# Side-chain substitutions in a minibinder against a transposase zinc-finger protein

The target is an IS204/IS1001/IS1096/IS1165 transposase zinc-finger domain-containing protein from Candidatus Competibacteraceae, possibly a single domain of it. The site comprises its N-terminal helix, a strand, a loop and a later helix.

Target sequence: MTENEVFEMILGIKEIQVDRVDWQDQSLHIHCSSIFEETLCPHCLKKRQVVNQTYERSFRDLPIAGKEVYVHLNQRQFYCPDCDRYFNESFSFVDPKRTMTRRYERYVYECCKASTIQKISAQEVNAH

Starting binder, 83 residues: NLEAFLFIGFFAVWQASGGYYSKNKEAVMKEVAEALKLNKKDYEEMKKIVKDKKKRKKAIEKAKKLFKKLGLDKLVPEIEKLA

Predicted starting complex, target first:
Amino acid sequence: MTENEVFEMILGIKEIQVDRVDWQDQSLHIHCSSIFEETLCPHCLKKRQVVNQTYERSFRDLPIAGKEVYVHLNQRQFYCPDCDRYFNESFSFVDPKRTMTRRYERYVYECCKASTIQKISAQEVNAH
Amino acid sequence: NLEAFLFIGFFAVWQASGGYYSKNKEAVMKEVAEALKLNKKDYEEMKKIVKDKKKRKKAIEKAKKLFKKLGLDKLVPEIEKLA
């Protein structure tokens, strides 16, 4: 079992592999690549493999060992000849156009909810 | 090693929650089962390891040895918190 395999396990994202882990003072950068060459066109549902271009993406994920975690992955744009359209691949772990993983968004939401409850409770104590 | 694998999965979810699941081991185990697509047998084995202090300490020691071998020493204090 390698370092990359440990982080693949921590990420739990089936469509990617971990290529490199970079430990920085305040952050941890996990560099990934897609393991599938093909994706489905969202219009005709046929498998497509012709990549038109790629976009560098960085996604904020849950902290590890007190460090801010960033998942780095190139998002591919495919061409569908039957639909004569370009489309970006989707990922299971993040919503379209978002820069935070779904699980990190959930974590932030839960932290904000807990802080609001604590703030309300403190206001009630101070009112007496 | 299945014991180390299952417990590292538990650690990964617990650590990544930022402590949200610290008081709810059952929630962590359910999330691990979904993430790793555990069958019923492996899920029950993970539950035994997590709930039994002797099994948990044994799994932690195996995971610590693996982390040190891989140069992941910074994760050792974190997984020890689950003892």

All structures and binding outcomes here come from computation, not experiment. Every substitution is in the binder, and each mutant is built on and compared with the baseline, the best design so far.

## 1. Leu70Arg

Leu70, in binder helix 4, rests against target Met1 and Thr2. If the binder is given Leu70Arg, it is predicted to bind much worse. No reliable pose emerges; a long, charged side chain probably suits this largely nonpolar contact poorly.

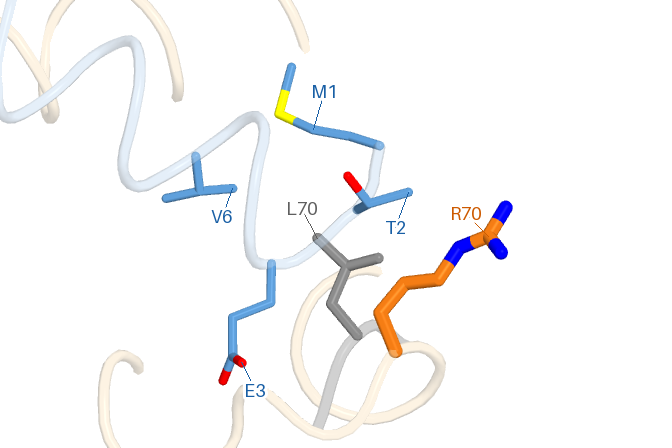
Leu70Arg near target Met1 and Thr2, with the old side chain gray, the new one orange and target residues blue. Each close-up shows one of several predicted models, with close polar atoms joined by dashes; the text follows the consensus of the predictions, so the two can differ.

## 2. Ala16Val, Tyr20Trp, Leu70Met, Lys74Arg

Ala16 grazes target Leu62 and Arg103, Tyr20 meets target Glu110, and Leu70 meets target Met1 and Thr2. Lys74 lies on target Trp23, near the like-charged Lys67. In this variant, predicted recognition is poorer. Its placement is uncertain, and no single substitution can be blamed.

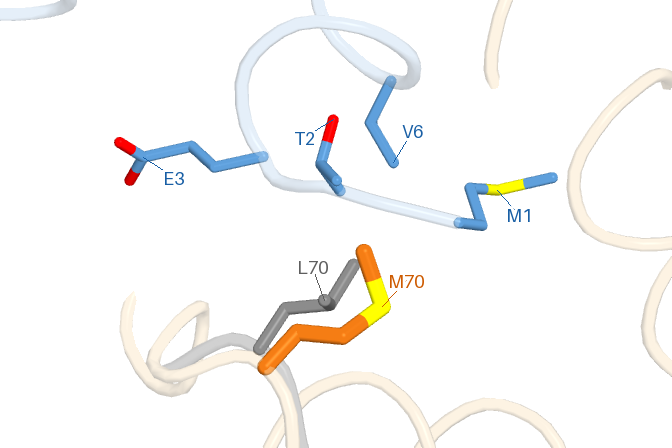
Leu70Met beside target Met1 and Thr2.

## 3. Leu72Phe

Leu72, in binder helix 5, nestles among target Glu3, Val6 and Trp23. One would expect Leu72Phe to bind far more weakly than the baseline. The complex is not modelled with confidence, perhaps because a rigid ring cannot fit where leucine does.

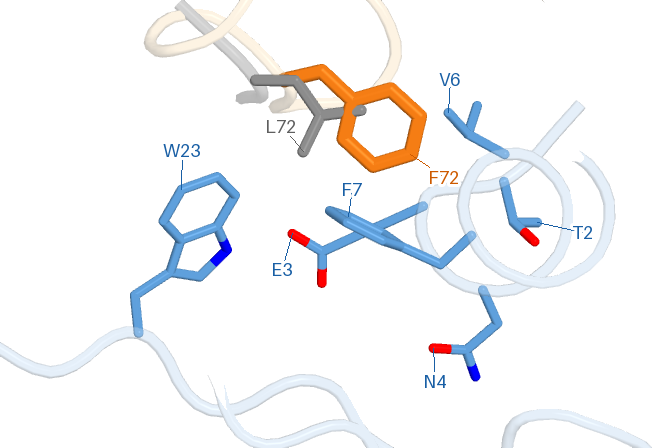
Leu72Phe, overlaid on the earlier pose, near target Glu3, Val6 and Trp23.

## 4. Ala12Met, Ser17Met, Ala35Trp, Leu72Tyr

Ala12 contacts target Ile10, and Leu72 contacts target Glu3, Val6 and Trp23. Ser17 brushes target Leu62 and Tyr107, and Ala35 brushes target Lys14. Given these substitutions, the binder is expected to bind much worse. No dependable pose results. The ring at 72 is a suspect, but all four add bulk.

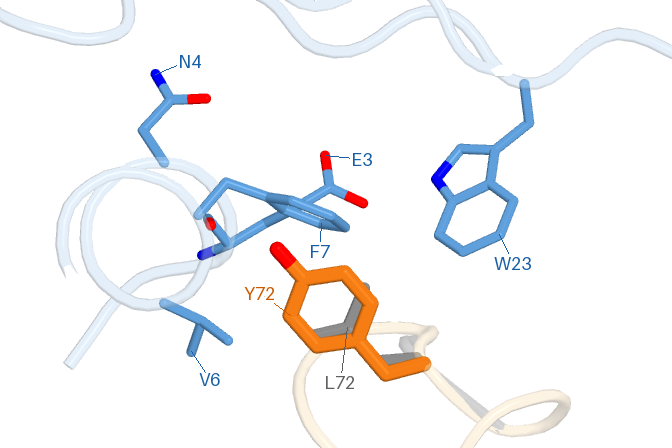
Leu72Tyr, overlaid on the earlier pose, near target Glu3, Val6 and Trp23.

## 5. Tyr20Gly

Tyr20 reaches from a binder loop to target Glu110. In the Tyr20Gly variant, predicted recognition is poorer. The binding mode becomes uncertain, plausibly because glycine removes the ring and loosens the loop.

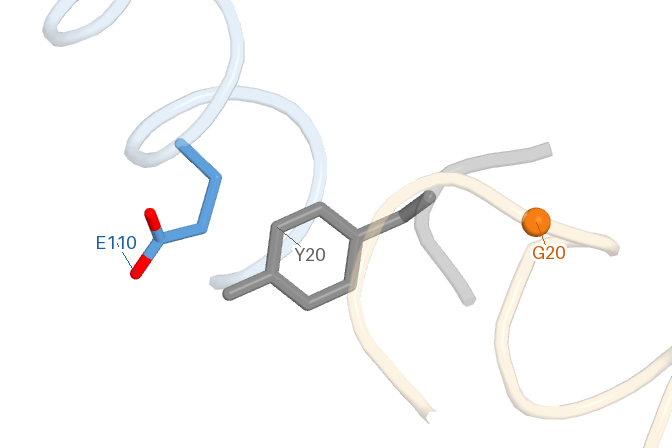
Tyr20Gly beside target Glu110.

## 6. Gly18Tyr, Leu72Lys

Gly18, in the same loop, skims target Tyr107, while Leu72 sits against target Glu3, Val6 and Trp23. One would expect this mutant to bind far more weakly. It has no trustworthy pose. Burying a charge at 72 may be costly, though Gly18Tyr could also contribute.

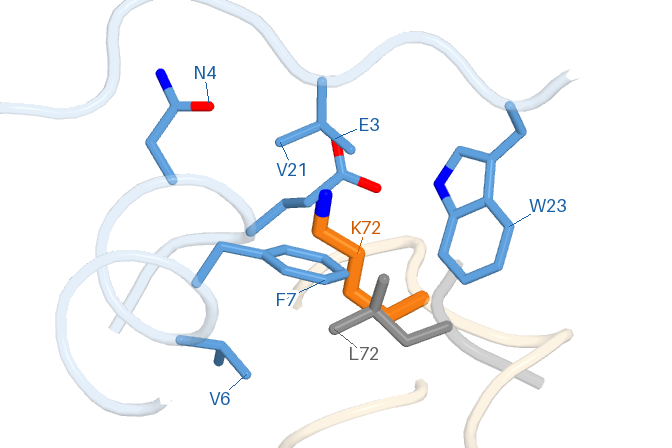
Leu72Lys, overlaid on the earlier pose, near target Glu3, Val6 and Trp23.

## 7. Phe10Ile, Trp14Tyr, Glu61Ala, Lys74Leu

Of these residues, only Lys74 steadily touches the target, lying on its Trp23 and near its Lys67. With these substitutions, the binder is predicted to bind better, and all four enter the baseline.

Leu74 keeps the Trp23 contact, the other three remain off the interface, and binder Phe11 gains target Ile10. Removing the repulsion between lysines is a plausible reason, although Lys74Leu is not tested alone.

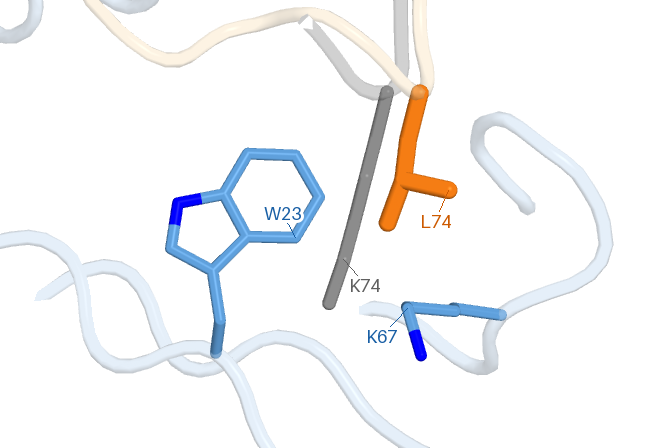
Lys74Leu with target Trp23 and Lys67.

## 8. Leu66Tyr, Leu70Tyr

Both helix 4 leucines touch target Met1, and Leu70 also touches target Thr2. In this variant, predicted recognition is much poorer. No convincing pose is found; two aromatic rings may crowd the target's N-terminus.

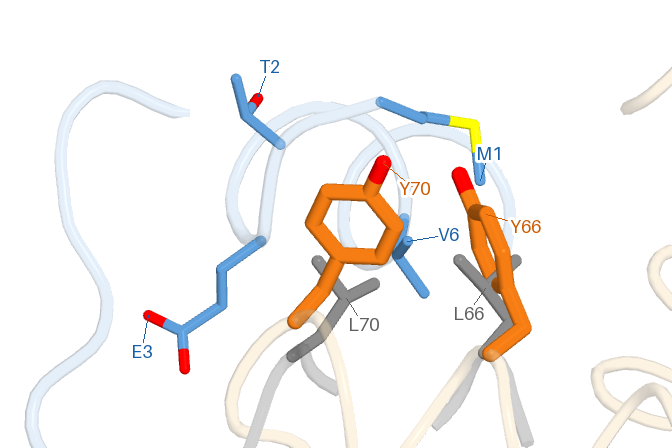
Leu66Tyr and Leu70Tyr near target Met1 and Thr2.

## 9. Leu70Ile, Val76Ile

Leu70 contacts target Met1 and Thr2, while Val76, in helix 5, has no stable target contact. One would expect this mutant to bind more tightly, and it becomes the baseline.

Ile70 retains only Thr2, and Ile76 stays off the interface. The contacts do not explain the gain, which could come from either substitution.

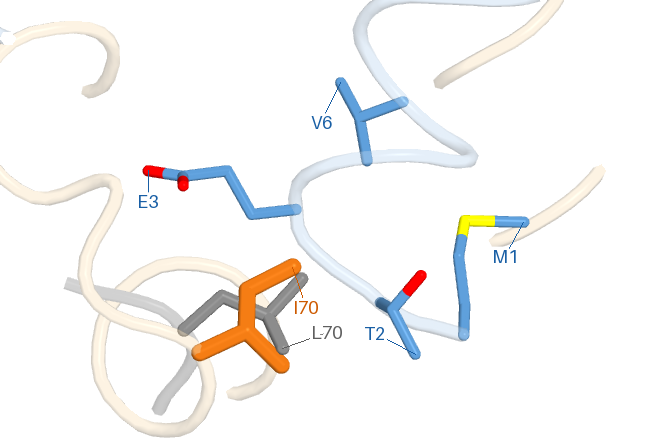
Leu70Ile beside target Met1 and Thr2.

## 10. Gly18Asp

Gly18 lightly touches target Leu62 and Tyr107. If the binder is given Gly18Asp, it is predicted to bind much worse. Asp18 presses against Tyr107, but binder Ile70 loses target Thr2. A side chain here may strain the loop or shift the binder, which would also fit the Gly18Tyr mutant.

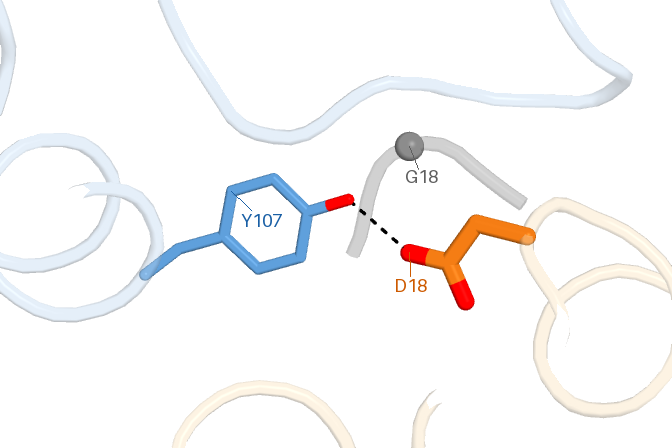
Gly18Asp beside target Tyr107, with the old binder overlaid on the new pose.

## 11. Leu75Phe

Leu75, in helix 5, leans on target Trp23. In the Leu75Phe variant, predicted recognition is much poorer.

Phe75 reaches target Phe7, Ile10, Ile64 and Ala65 as well as Trp23. However, binder Ile8 and Leu36 lose target Met9, and Ile70 loses target Thr2. The ring appears to act as a wedge, gaining local contact while lifting the binder elsewhere.

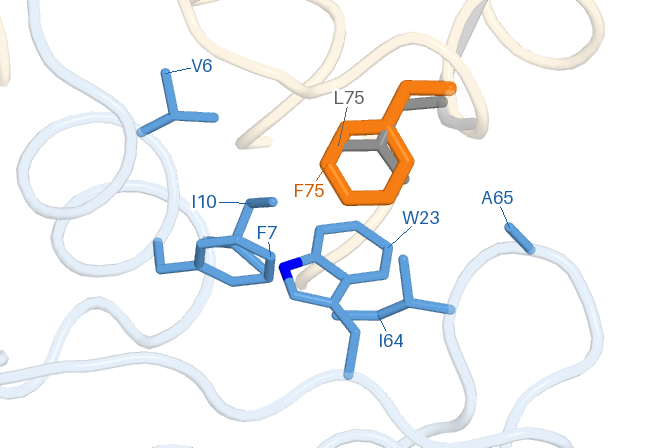
Leu75Phe among target Phe7, Ile10, Trp23, Ile64 and Ala65.

## 12. Lys25Pro, Ile70Met

Lys25, in helix 2, makes no lasting target contact, and Ile70 touches target Thr2. One would expect this mutant to bind far more weakly.

Met70 spans target Met1 and Thr2, and binder Gln15 gains target Ile64, but Ile8 loses target Met9 and Leu66 loses target Met1. Pro25 remains off the interface. Proline may distort its helix, or methionine may displace neighbouring contacts.

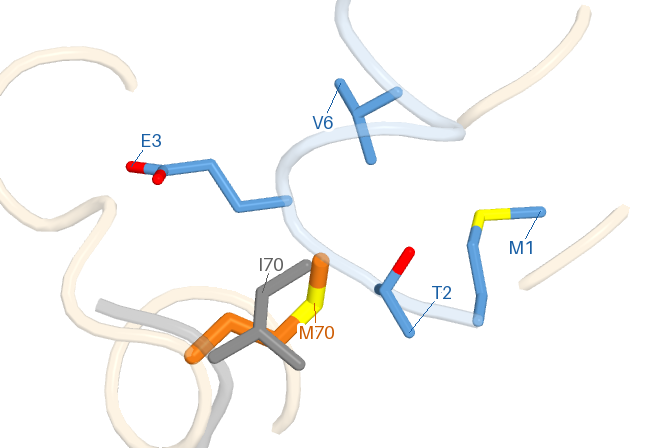
Ile70Met beside target Met1 and Thr2.

## 13. Leu36Met

Leu36, in helix 2, contacts target Met9. Given Leu36Met, the binder is expected to bind about as well as before, so the baseline stands. Met36 keeps that contact, suggesting that either nonpolar side chain serves.

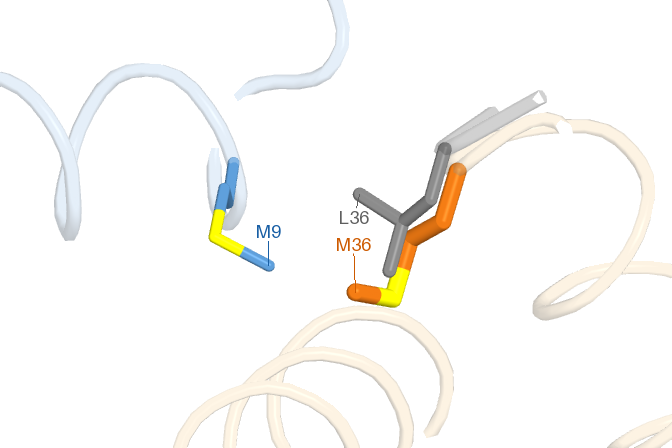
Leu36Met beside target Met9.

## 14. Tyr20Phe

In the current baseline, Tyr20 has no persistent target contact. In the Tyr20Phe variant, predicted recognition is better, and the substitution is carried forward.

Phe20 settles against target Tyr107 and Glu110. Without a hydroxyl that needs water or a hydrogen-bond partner, the ring can presumably lie closer to this helix.

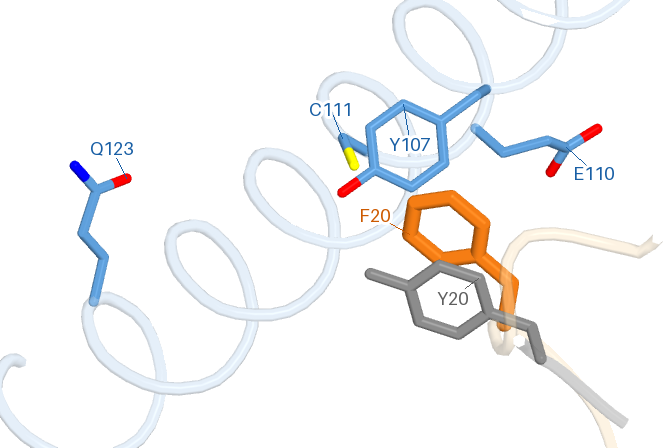
Tyr20Phe near target Tyr107, Glu110 and Cys111.

## 15. Ala16Val

Ala16, in helix 1, makes glancing contact with target Leu62 and Arg103. One would expect Ala16Val to bind more weakly. Val16 bears on Arg103, but its branched side chain may crowd this spot, and valine favors helices less than alanine does.

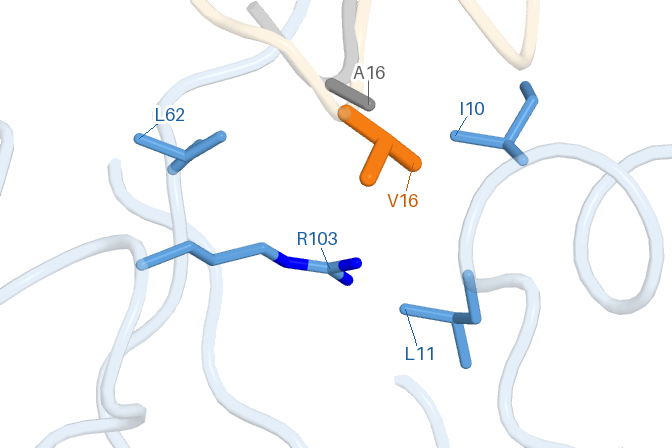
Ala16Val near target Leu62 and Arg103.

## 16. Phe20Val, Ile70Tyr

Phe20 lies against target Tyr107 and Glu110, and Ile70 against target Thr2. With both substitutions, the binder is predicted to bind much worse. Its position cannot be reliably assigned. Losing the ring at 20 and adding one at 70 could each be responsible.

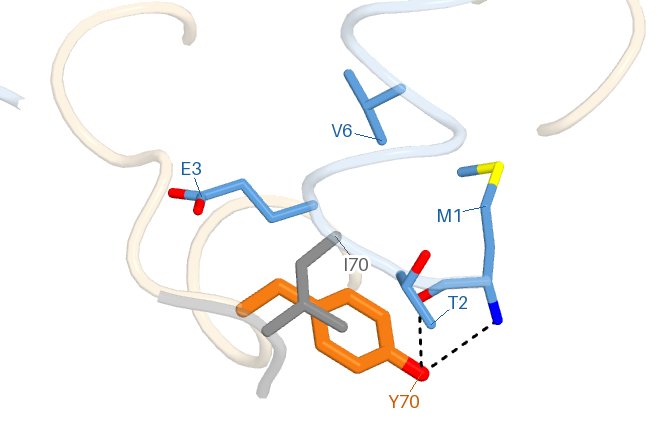
Ile70Tyr near target Met1 and Thr2.

## 17. Gln15His

Gln15, in helix 1, hydrogen-bonds to the backbone of target Pro63. In the Gln15His variant, predicted recognition is better, making it the baseline.

His15 trades that bond for packing against target Leu62 and Ile64, and binder Phe11, Leu75 and Glu78 also gain Ile64. Binder Ala12 loses target Met9 and Ile10, and Leu72 loses target Phe7. Closer packing around this nonpolar loop apparently outweighs the losses.

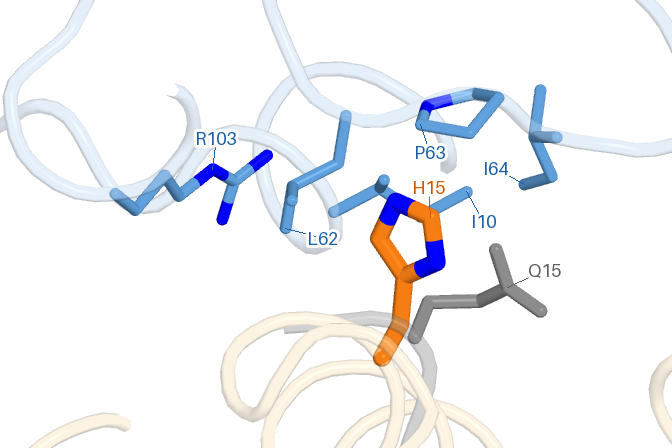
Gln15His near target Leu62, Pro63 and Ile64.

## Final design

The best design carries Phe10Ile, Trp14Tyr, Gln15His, Tyr20Phe, Glu61Ala, Leu70Ile, Lys74Leu and Val76Ile. It is predicted to bind far better than the starting binder, with a confidently modelled interface.

Final sequence: NLEAFLFIGIFAVYHASGGFYSKNKEAVMKEVAEALKLNKKDYEEMKKIVKDKKKRKKAIAKAKKLFKKIGLDLLIPEIEKLA

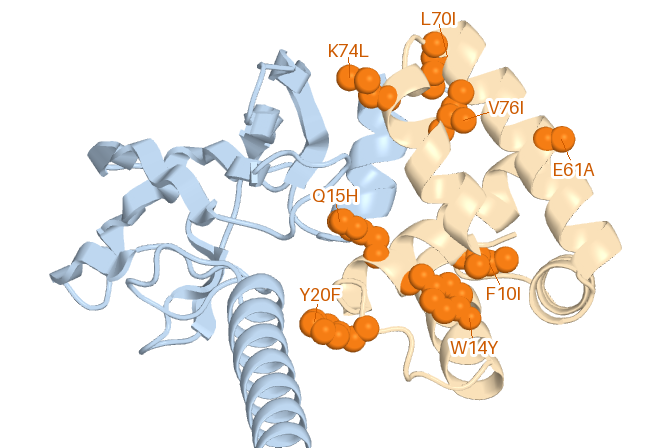
The final complex, with the target pale blue, the binder pale orange and side chains that differ from the start as orange spheres.

## What the target wants from a binder

The predictions favor a mostly nonpolar, closely fitted interface. At the target's N-terminus, binder Phe5, Ile8 and Leu36 cover Met9, Ile8 and Leu66 meet Met1, and Phe67 meets Val6. Branched aliphatic side chains suit binder positions 70, against target Thr2, and 72, against target Glu3 and Val6. Leucines at 74 and 75 suit target Trp23, and a neutral 74 avoids repelling target Lys67.

Binder Phe11, His15, Leu75 and Glu78 gather around target Ile64, with Glu78 hydrogen-bonding to the backbone of target Ala65. Position 20 favors phenylalanine, against target Tyr107, Glu110 and Cys111, while Ala16 and Gly18 are best left small.

The predictions disfavor phenylalanine at 72 or 75, arginine at 70, aspartate at 18 and glycine at 20. Tyrosine or methionine at 70, and tyrosine or lysine at 72, also fare poorly, though tested only in combinations. Extra local contact is not favored when it costs packing across the rest of the site.